A lone tryptophan sits on a helix at this site on a Frankiaceae aminotransferase, in a surface that mixes hydrophobic side chains with arginines.

The target sequence was: MAAFTVDARGRRCPLPIIELARRIGELDLAATLVLWADDPAADLDVPAWCRMRAQELVATRALPTGGTAYLVRRLT

The starting design, a 73-residue minibinder, was: SDEEKKAQIKADVKQLKKDMRSAGMSTDIIEETMNLLTRELKSGEISAPEYISLAQEVIALLRIHVKIVRAAQ

The two are predicted to dock like this:
């Protein structure tokens, strides 16, 4: 499956990370998803999760409506 | 074994709750999260290996949160 977006705004960590972990397996290898989260803890949790699961955090961007978009690529 | 890992997860959550309370943090998010994962395991929505993986990830992340909160005190 090619790129898709997971909107986890309004959820406290670690709930956005659980959704990321569930949805990453839907991607083909090297494909990407975008996670939207607005808990400030996600700035620490998304990179930590990517390291733990050997996935790639490709980019982050501020969302115009608040929160952050995390672009994650499936490597495994 | 999966049963040994589940038992370790229960012990880690118990200790994590103590650490969170000691740092002045609410424990409701870890309780809510573990209740969700347990329900999904019982219903078959996730397998035991998936439950173990997700629970270990949650515990690792929340330990980082505790360290950050303690360092700010």
């Amino acid at each position: 499956m090619a790129a898709f977006t997971v909107d986890a705004r309004g959820r406290r960590c670690p709930l956005p990370i659980i959704e990321l972990a569930r949805r990453i397996g839907e991607l083909d290898l090297a494909a990407t998803l975008v996670l939207w989260a607005d808990d400030p803890a996600a700035d620490l949790d998304v990179p930590a999760w990517c390291r733990m699961r050997a996935q790639e955090l490709v980019a982050t961007r501020a969302l115009p409506t608040g929160g952050t978009a995390y672009l994650v690529r499936r490597l495994t | 074994s999966d049963e040994e890992k589940k038992a370790q997860i229960k012990a880690d959550v118990k200790q994590l709750k103590k650490d969170m309370r000691s740092a002045g943090m609410s424990t409701d998010i870890i309780e809510e999260t573990m209740n969700l994962l347990t329900r999904e395991l019982k219903s078959g929505e996730i397998s035991a290996p998936e439950y173990i993986s997700l629970a270990q990830e949650v515990i690792a992340l929340l330990r980082i949160h505790v360290k950050i909160v303690r360092a700010a005190q």

Every structure and outcome here came from computational prediction, and none was measured in an assay. The binder met the target with its second and third helices. Each variant added mutations to the best binder so far, the incumbent, and was compared with it.

D28Y+E40Q ranked far worse than the start. Binder Asp28 and Glu40 had formed salt bridges with target Arg12 and Arg22, respectively, and the variant could not be placed reliably. Removing both negative charges was a plausible cause, though their effects could not be separated.

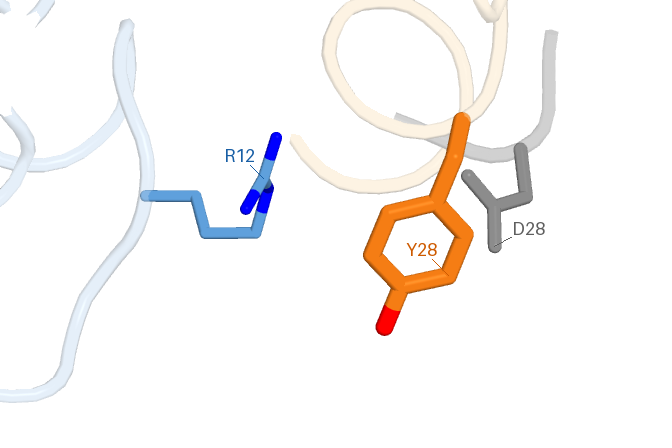
D28Y beside target Arg12, with the old side chain gray, the new one orange and the target blue. Throughout, dashed lines are the polar contacts of just the one model drawn; the discussion ignores those that don't recur across predictions.

A60E+L61R reduced predicted binding. Binder Ala60 had rested against target Met52, and Leu61 against target Ile17, Asp45 and Met52. No dependable pose emerged, perhaps because charged side chains suited this largely hydrophobic patch poorly.

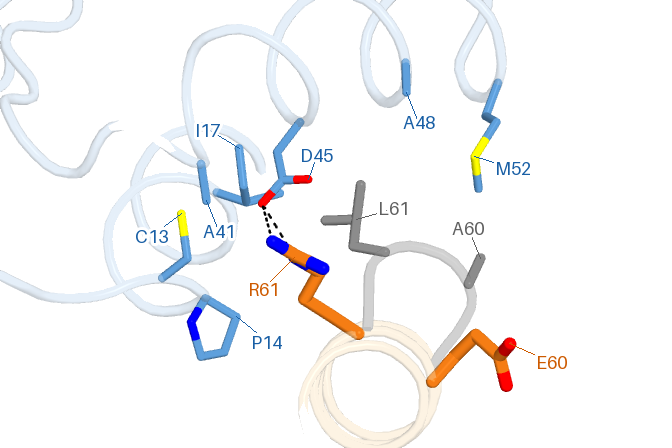
A60E+L61R near target Ile17, Asp45 and Met52.

E40D ranked better and became the incumbent. On the binder's second helix, Asp40 kept the salt bridge that glutamate had made with target Arg22, using a side chain one carbon shorter. The contacts did not explain the gain.

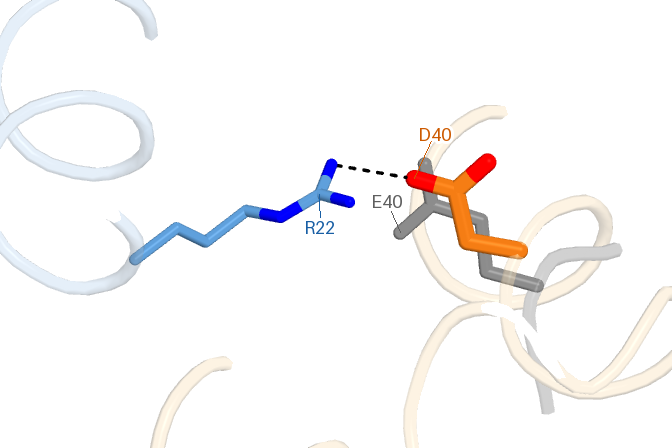
E40D beside target Arg22.

With D40Q+V58W, predicted affinity decreased sharply. Binder Asp40 had paired with target Arg22, while Val58, on the third helix, had lain against target Pro14 and Ile18. The variant's placement was uncertain, and either the lost charge or the bulky indole could have been responsible.

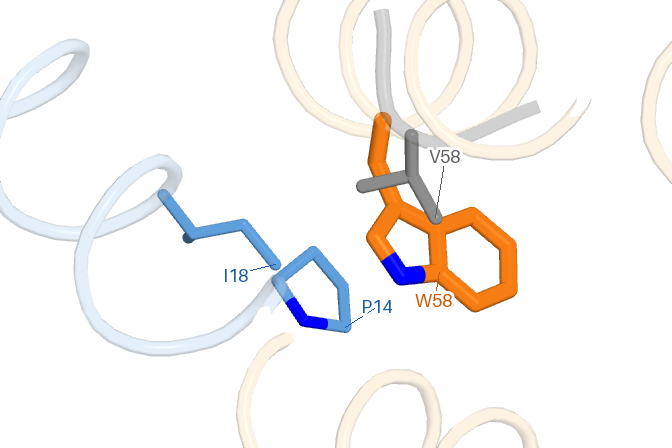
V58W with target Pro14 and Ile18.

V58L alone also ranked far worse, and gave no trustworthy pose. Leucine preserved valine's hydrophobic character, so the result suggested that there was little room for a longer side chain against target Pro14 and Ile18.

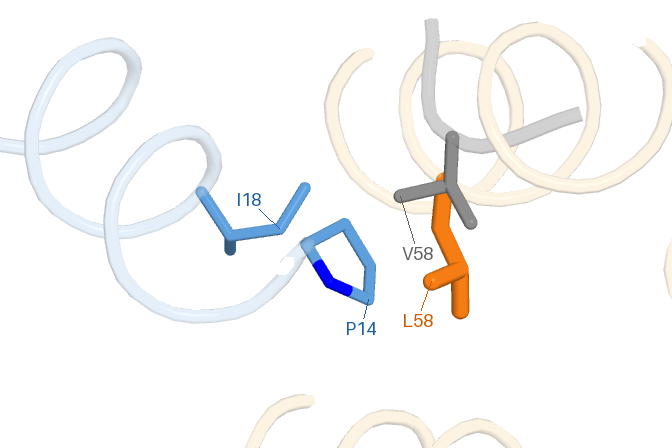
V58L with target Pro14 and Ile18.

V58A+I68V greatly improved predicted binding, and both mutations were carried forward. Binder Ala58 touched target Ile18 but no longer Pro14, while Val68 only grazed target Leu44, as isoleucine had. Binder Glu32, Leu54 and Leu61 gained contacts with target Leu15, Ala21 and Pro14, respectively. The smaller alanine may have let the helices settle closer, but neither mutation was tested alone.

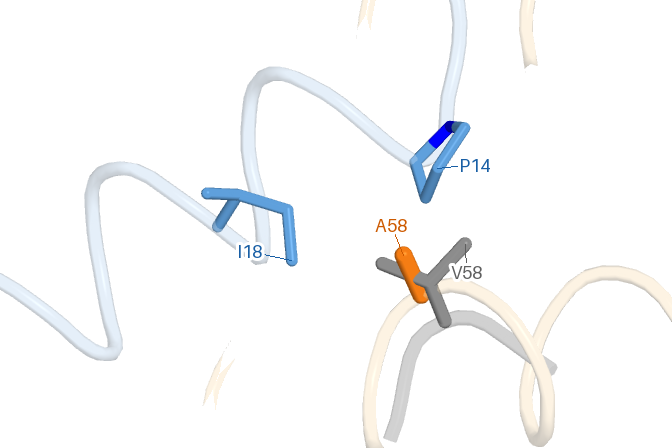
V58A with target Pro14 and Ile18.

E57F+L62F ranked far worse than this new incumbent. Binder Glu57 had made a hydrogen bond to target Trp49 and a salt bridge with target Arg53, and binder Leu62 had leaned on target Pro14. Phenylalanine could supply neither polar interaction, which, along with the added bulk, may explain why no clear pose emerged.

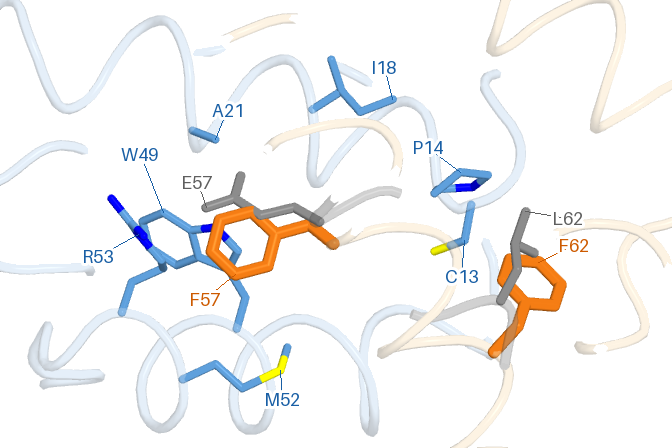
E57F+L62F near target Pro14, Trp49 and Arg53.

L62Y decreased predicted affinity. Binder Tyr62 still met target Pro14, but despite new packing elsewhere, binder Ile29 lost target Pro14 and Leu15, and binder Thr33 also lost that leucine. Binder Arg39 came close to the like-charged target Arg11. The larger ring seemed to have shifted how the second helix sat.

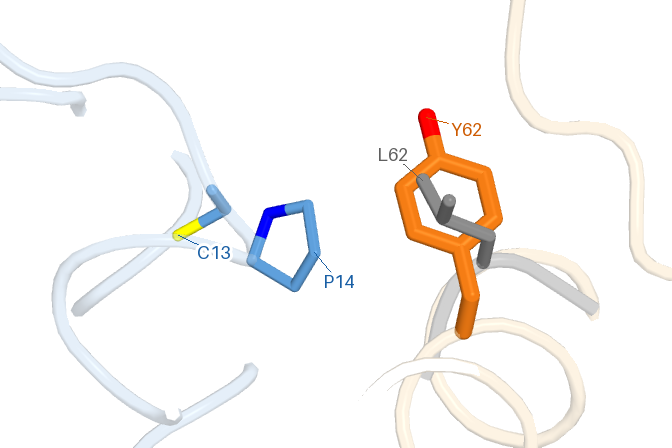
L62Y beside target Cys13 and Pro14.

Predicted binding was greatly reduced by H65V. On the third helix, binder His65 had touched target Cys13 and formed a hydrogen bond with target Asp45. A short, nonpolar valine could not make that bond, a likely reason the variant lacked a reliable placement.

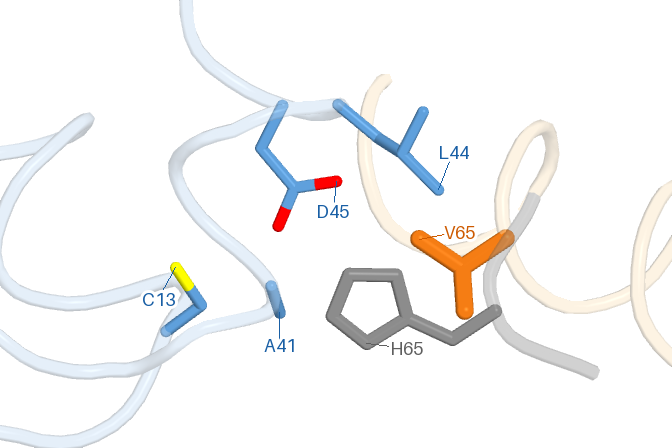
H65V near target Cys13, Leu44 and Asp45.

T33F+L36Q ranked far worse. Binder Phe33 kept threonine's contact with target Leu15 and reached target Ile18, whereas Gln36 gave up leucine's faint touch on target Arg11 and Leu15. Binder Asp40 lost its salt bridge, and binder Glu32 and Leu54 their recently gained packing. The extra hydrophobic contact apparently could not offset these wider losses.

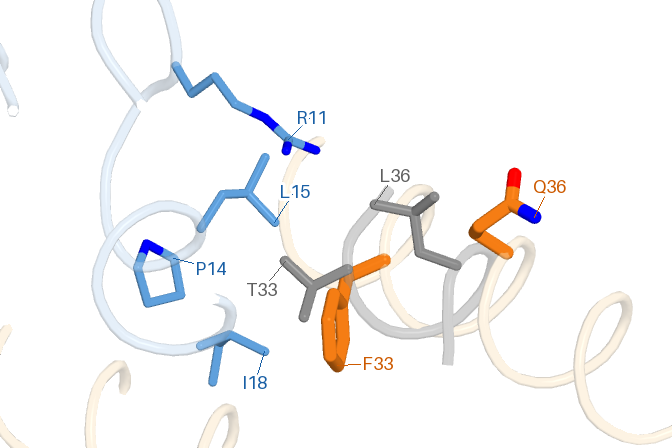
T33F+L36Q near target Arg11, Leu15 and Ile18.

E57D increased predicted affinity substantially and joined the incumbent. Binder Asp57 retained the hydrogen bond to target Trp49 and the salt bridge with target Arg53, and binder Ser53 gained a backbone hydrogen bond to that arginine. The shorter acid may have drawn the third helix nearer while preserving the same chemistry.

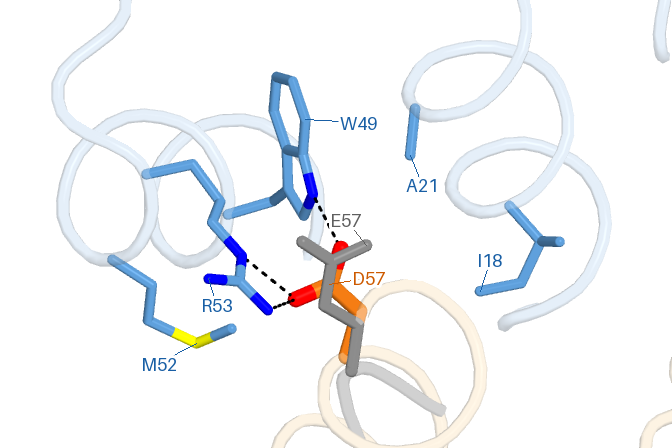
E57D near target Trp49, Met52 and Arg53.

I29L ranked far worse. Like isoleucine, binder Leu29 lay against target Arg12 and Leu15. Binder Leu61 lost target Pro14, which binder Met25 now touched, and other packing appeared at target Arg22 and Met52. Different branching may have altered the fit, but the contacts did not account for so large a drop.

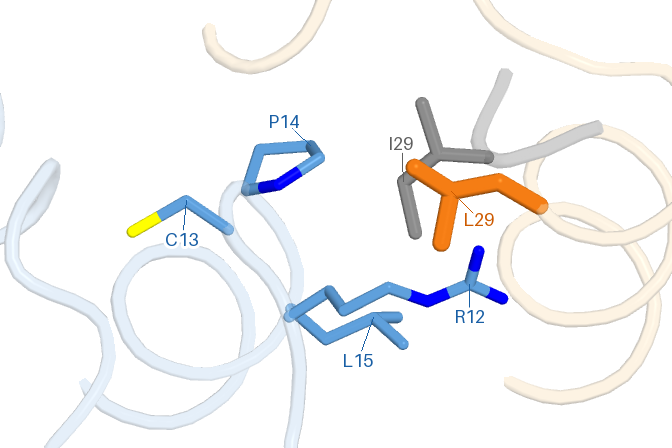
I29L near target Arg12, Pro14 and Leu15.

I29M+D57M strongly reduced predicted binding. Binder Met29 kept isoleucine's partners, while Met57 exchanged aspartate's polar bonds for packing against target Ile17, Ile18 and Trp49. Binder Ser53 also lost its hydrogen bonds to target Arg53. Hydrophobic contact seemed a poor substitute for that network, although the mutation at position 29 may have contributed.

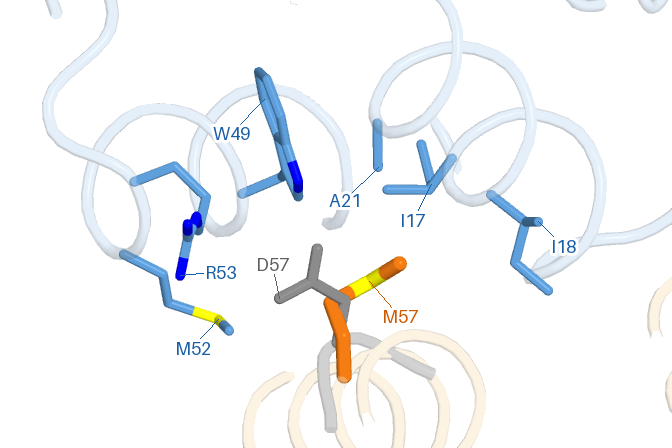
D57M near target Ile17, Ile18, Trp49 and Arg53.

L54E left predicted binding essentially unchanged, so the incumbent stayed. Binder Leu54 had rested on target Ala21 and Arg22, and Glu54 kept the arginine contact and added a salt bridge to it. Losses elsewhere, including the bridge from binder Glu32 to target Arg12, may have cancelled any benefit.

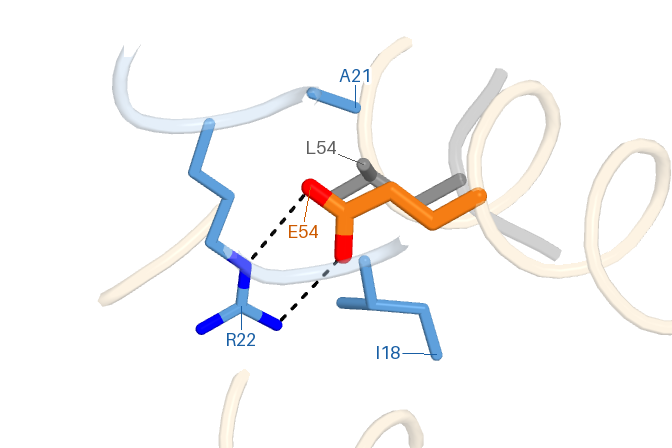
L54E beside target Ile18, Ala21 and Arg22.

Predicted affinity decreased steeply with L61K. Binder Leu61 had nestled among target Pro14, Ile17 and Asp45, and the lysine variant had no convincing pose. Despite the nearby acid, burying a charge against proline and isoleucine was probably too costly, consistent with the earlier variant carrying arginine here.

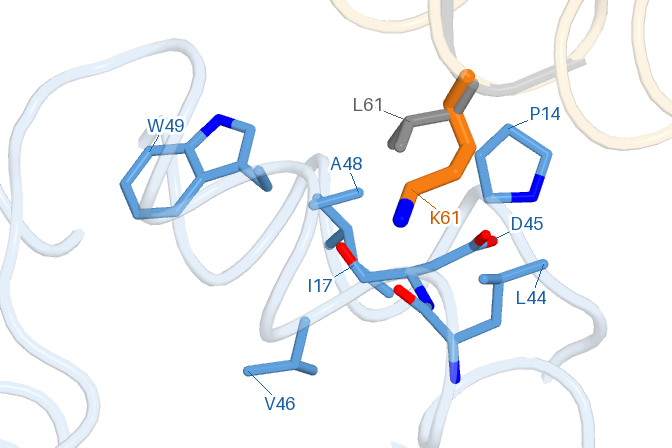
L61K laid onto the earlier design's pose, near target Pro14, Ile17 and Asp45.

The reversal D40E ranked about the same and was not kept. Either acid bridged to target Arg22, although binder Asp28 lost its bridge to target Arg12 in this variant. Aspartate's earlier advantage may therefore have depended on the surrounding sequence.

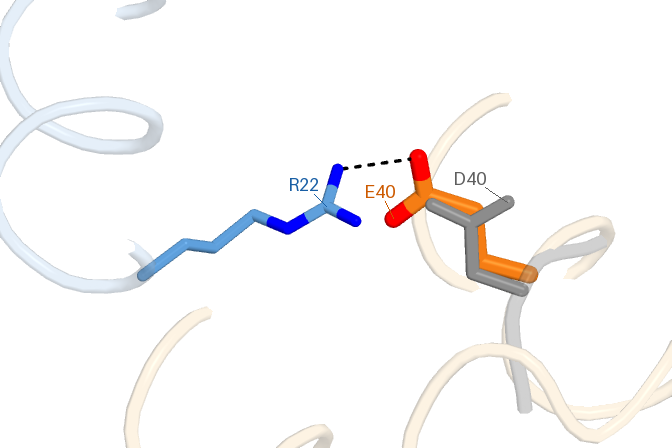
D40E beside target Arg22.

Q56I made no appreciable difference to predicted affinity, and glutamine stayed. Both side chains merely brushed target Arg53, suggesting that this position on the binder's third helix lay at the margin of the interface.

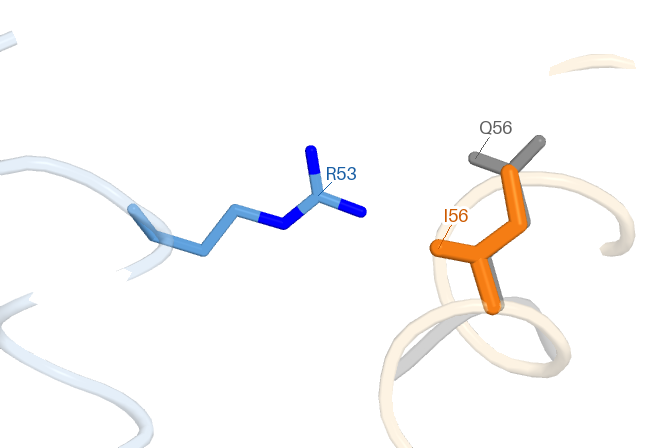
Q56I beside target Arg53.

I29M+L62P ranked far worse. Binder Met29 still met target Arg12 and Leu15, but Pro62 touched target Ala48 in place of Pro14. Binder Thr33 and His65 lost packing, and binder Ser53 its backbone hydrogen bond. Proline may have distorted the third helix, though every variant replacing binder Ile29 had also fared badly.

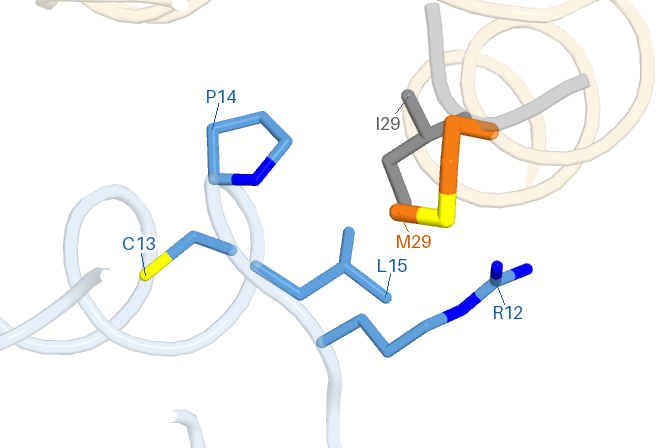
I29M near target Arg12, Pro14 and Leu15.

With D40T, predicted binding was greatly reduced. Binder Thr40 still touched target Arg22, as binder Ile46 now did, but the salt bridge was gone. Since glutamate had been tolerated here, negative charge appeared to matter more than exact length.

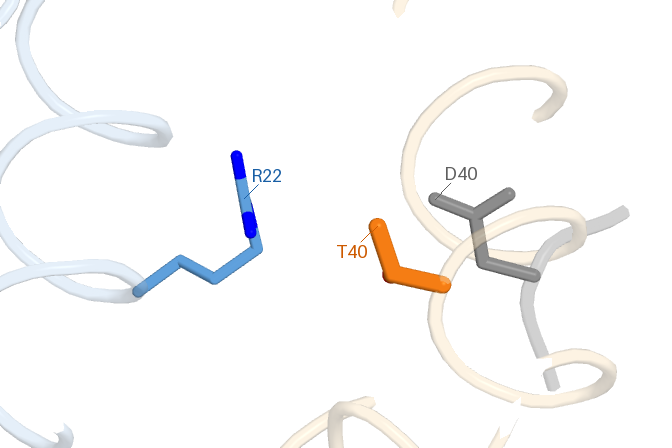
D40T beside target Arg22.

The best design of the series carried E40D+E57D+V58A+I68V, ranked far better than the start, and had a confidently predicted interface.

Its sequence was: SDEEKKAQIKADVKQLKKDMRSAGMSTDIIEETMNLLTRDLKSGEISAPEYISLAQDAIALLRIHVKVVRAAQ

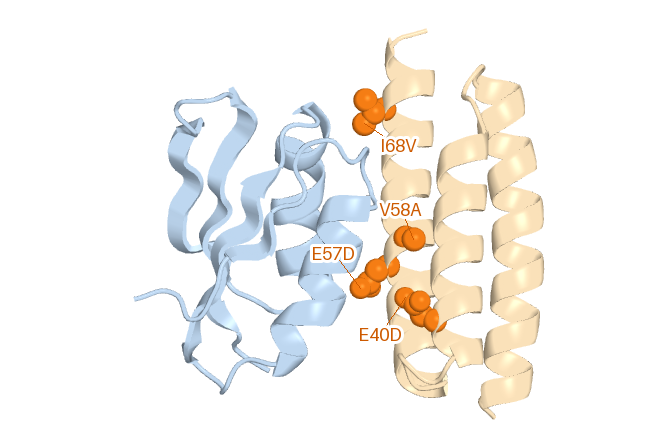
The final complex, with the target pale blue, the binder pale orange and side chains that differ from the start as orange spheres.

The predictions favored a binder with acids facing the target's arginines around a closely fitted hydrophobic center. Binder position 40 needed aspartate or glutamate for target Arg22, and position 57 did best with aspartate for target Trp49 and Arg53. Binder Asp28 and Glu32 paired with target Arg12, though neither was tested alone. In the center, the favored binder had Ile29 against target Leu15, a small residue at 58 against target Ile18, and leucines at 61 and 62 around target Pro14, with binder His65 hydrogen-bonding to target Asp45.

Binder positions 54 and 56 each tolerated the one substitution tried. The predictions argued against neutralizing the acids at binder positions 40 and 57, adding bulk at 58 or 62, placing a charge at 61, or removing the hydrogen-bonding side chain at 65. At position 29, even exchanging isoleucine for leucine carried a large predicted cost.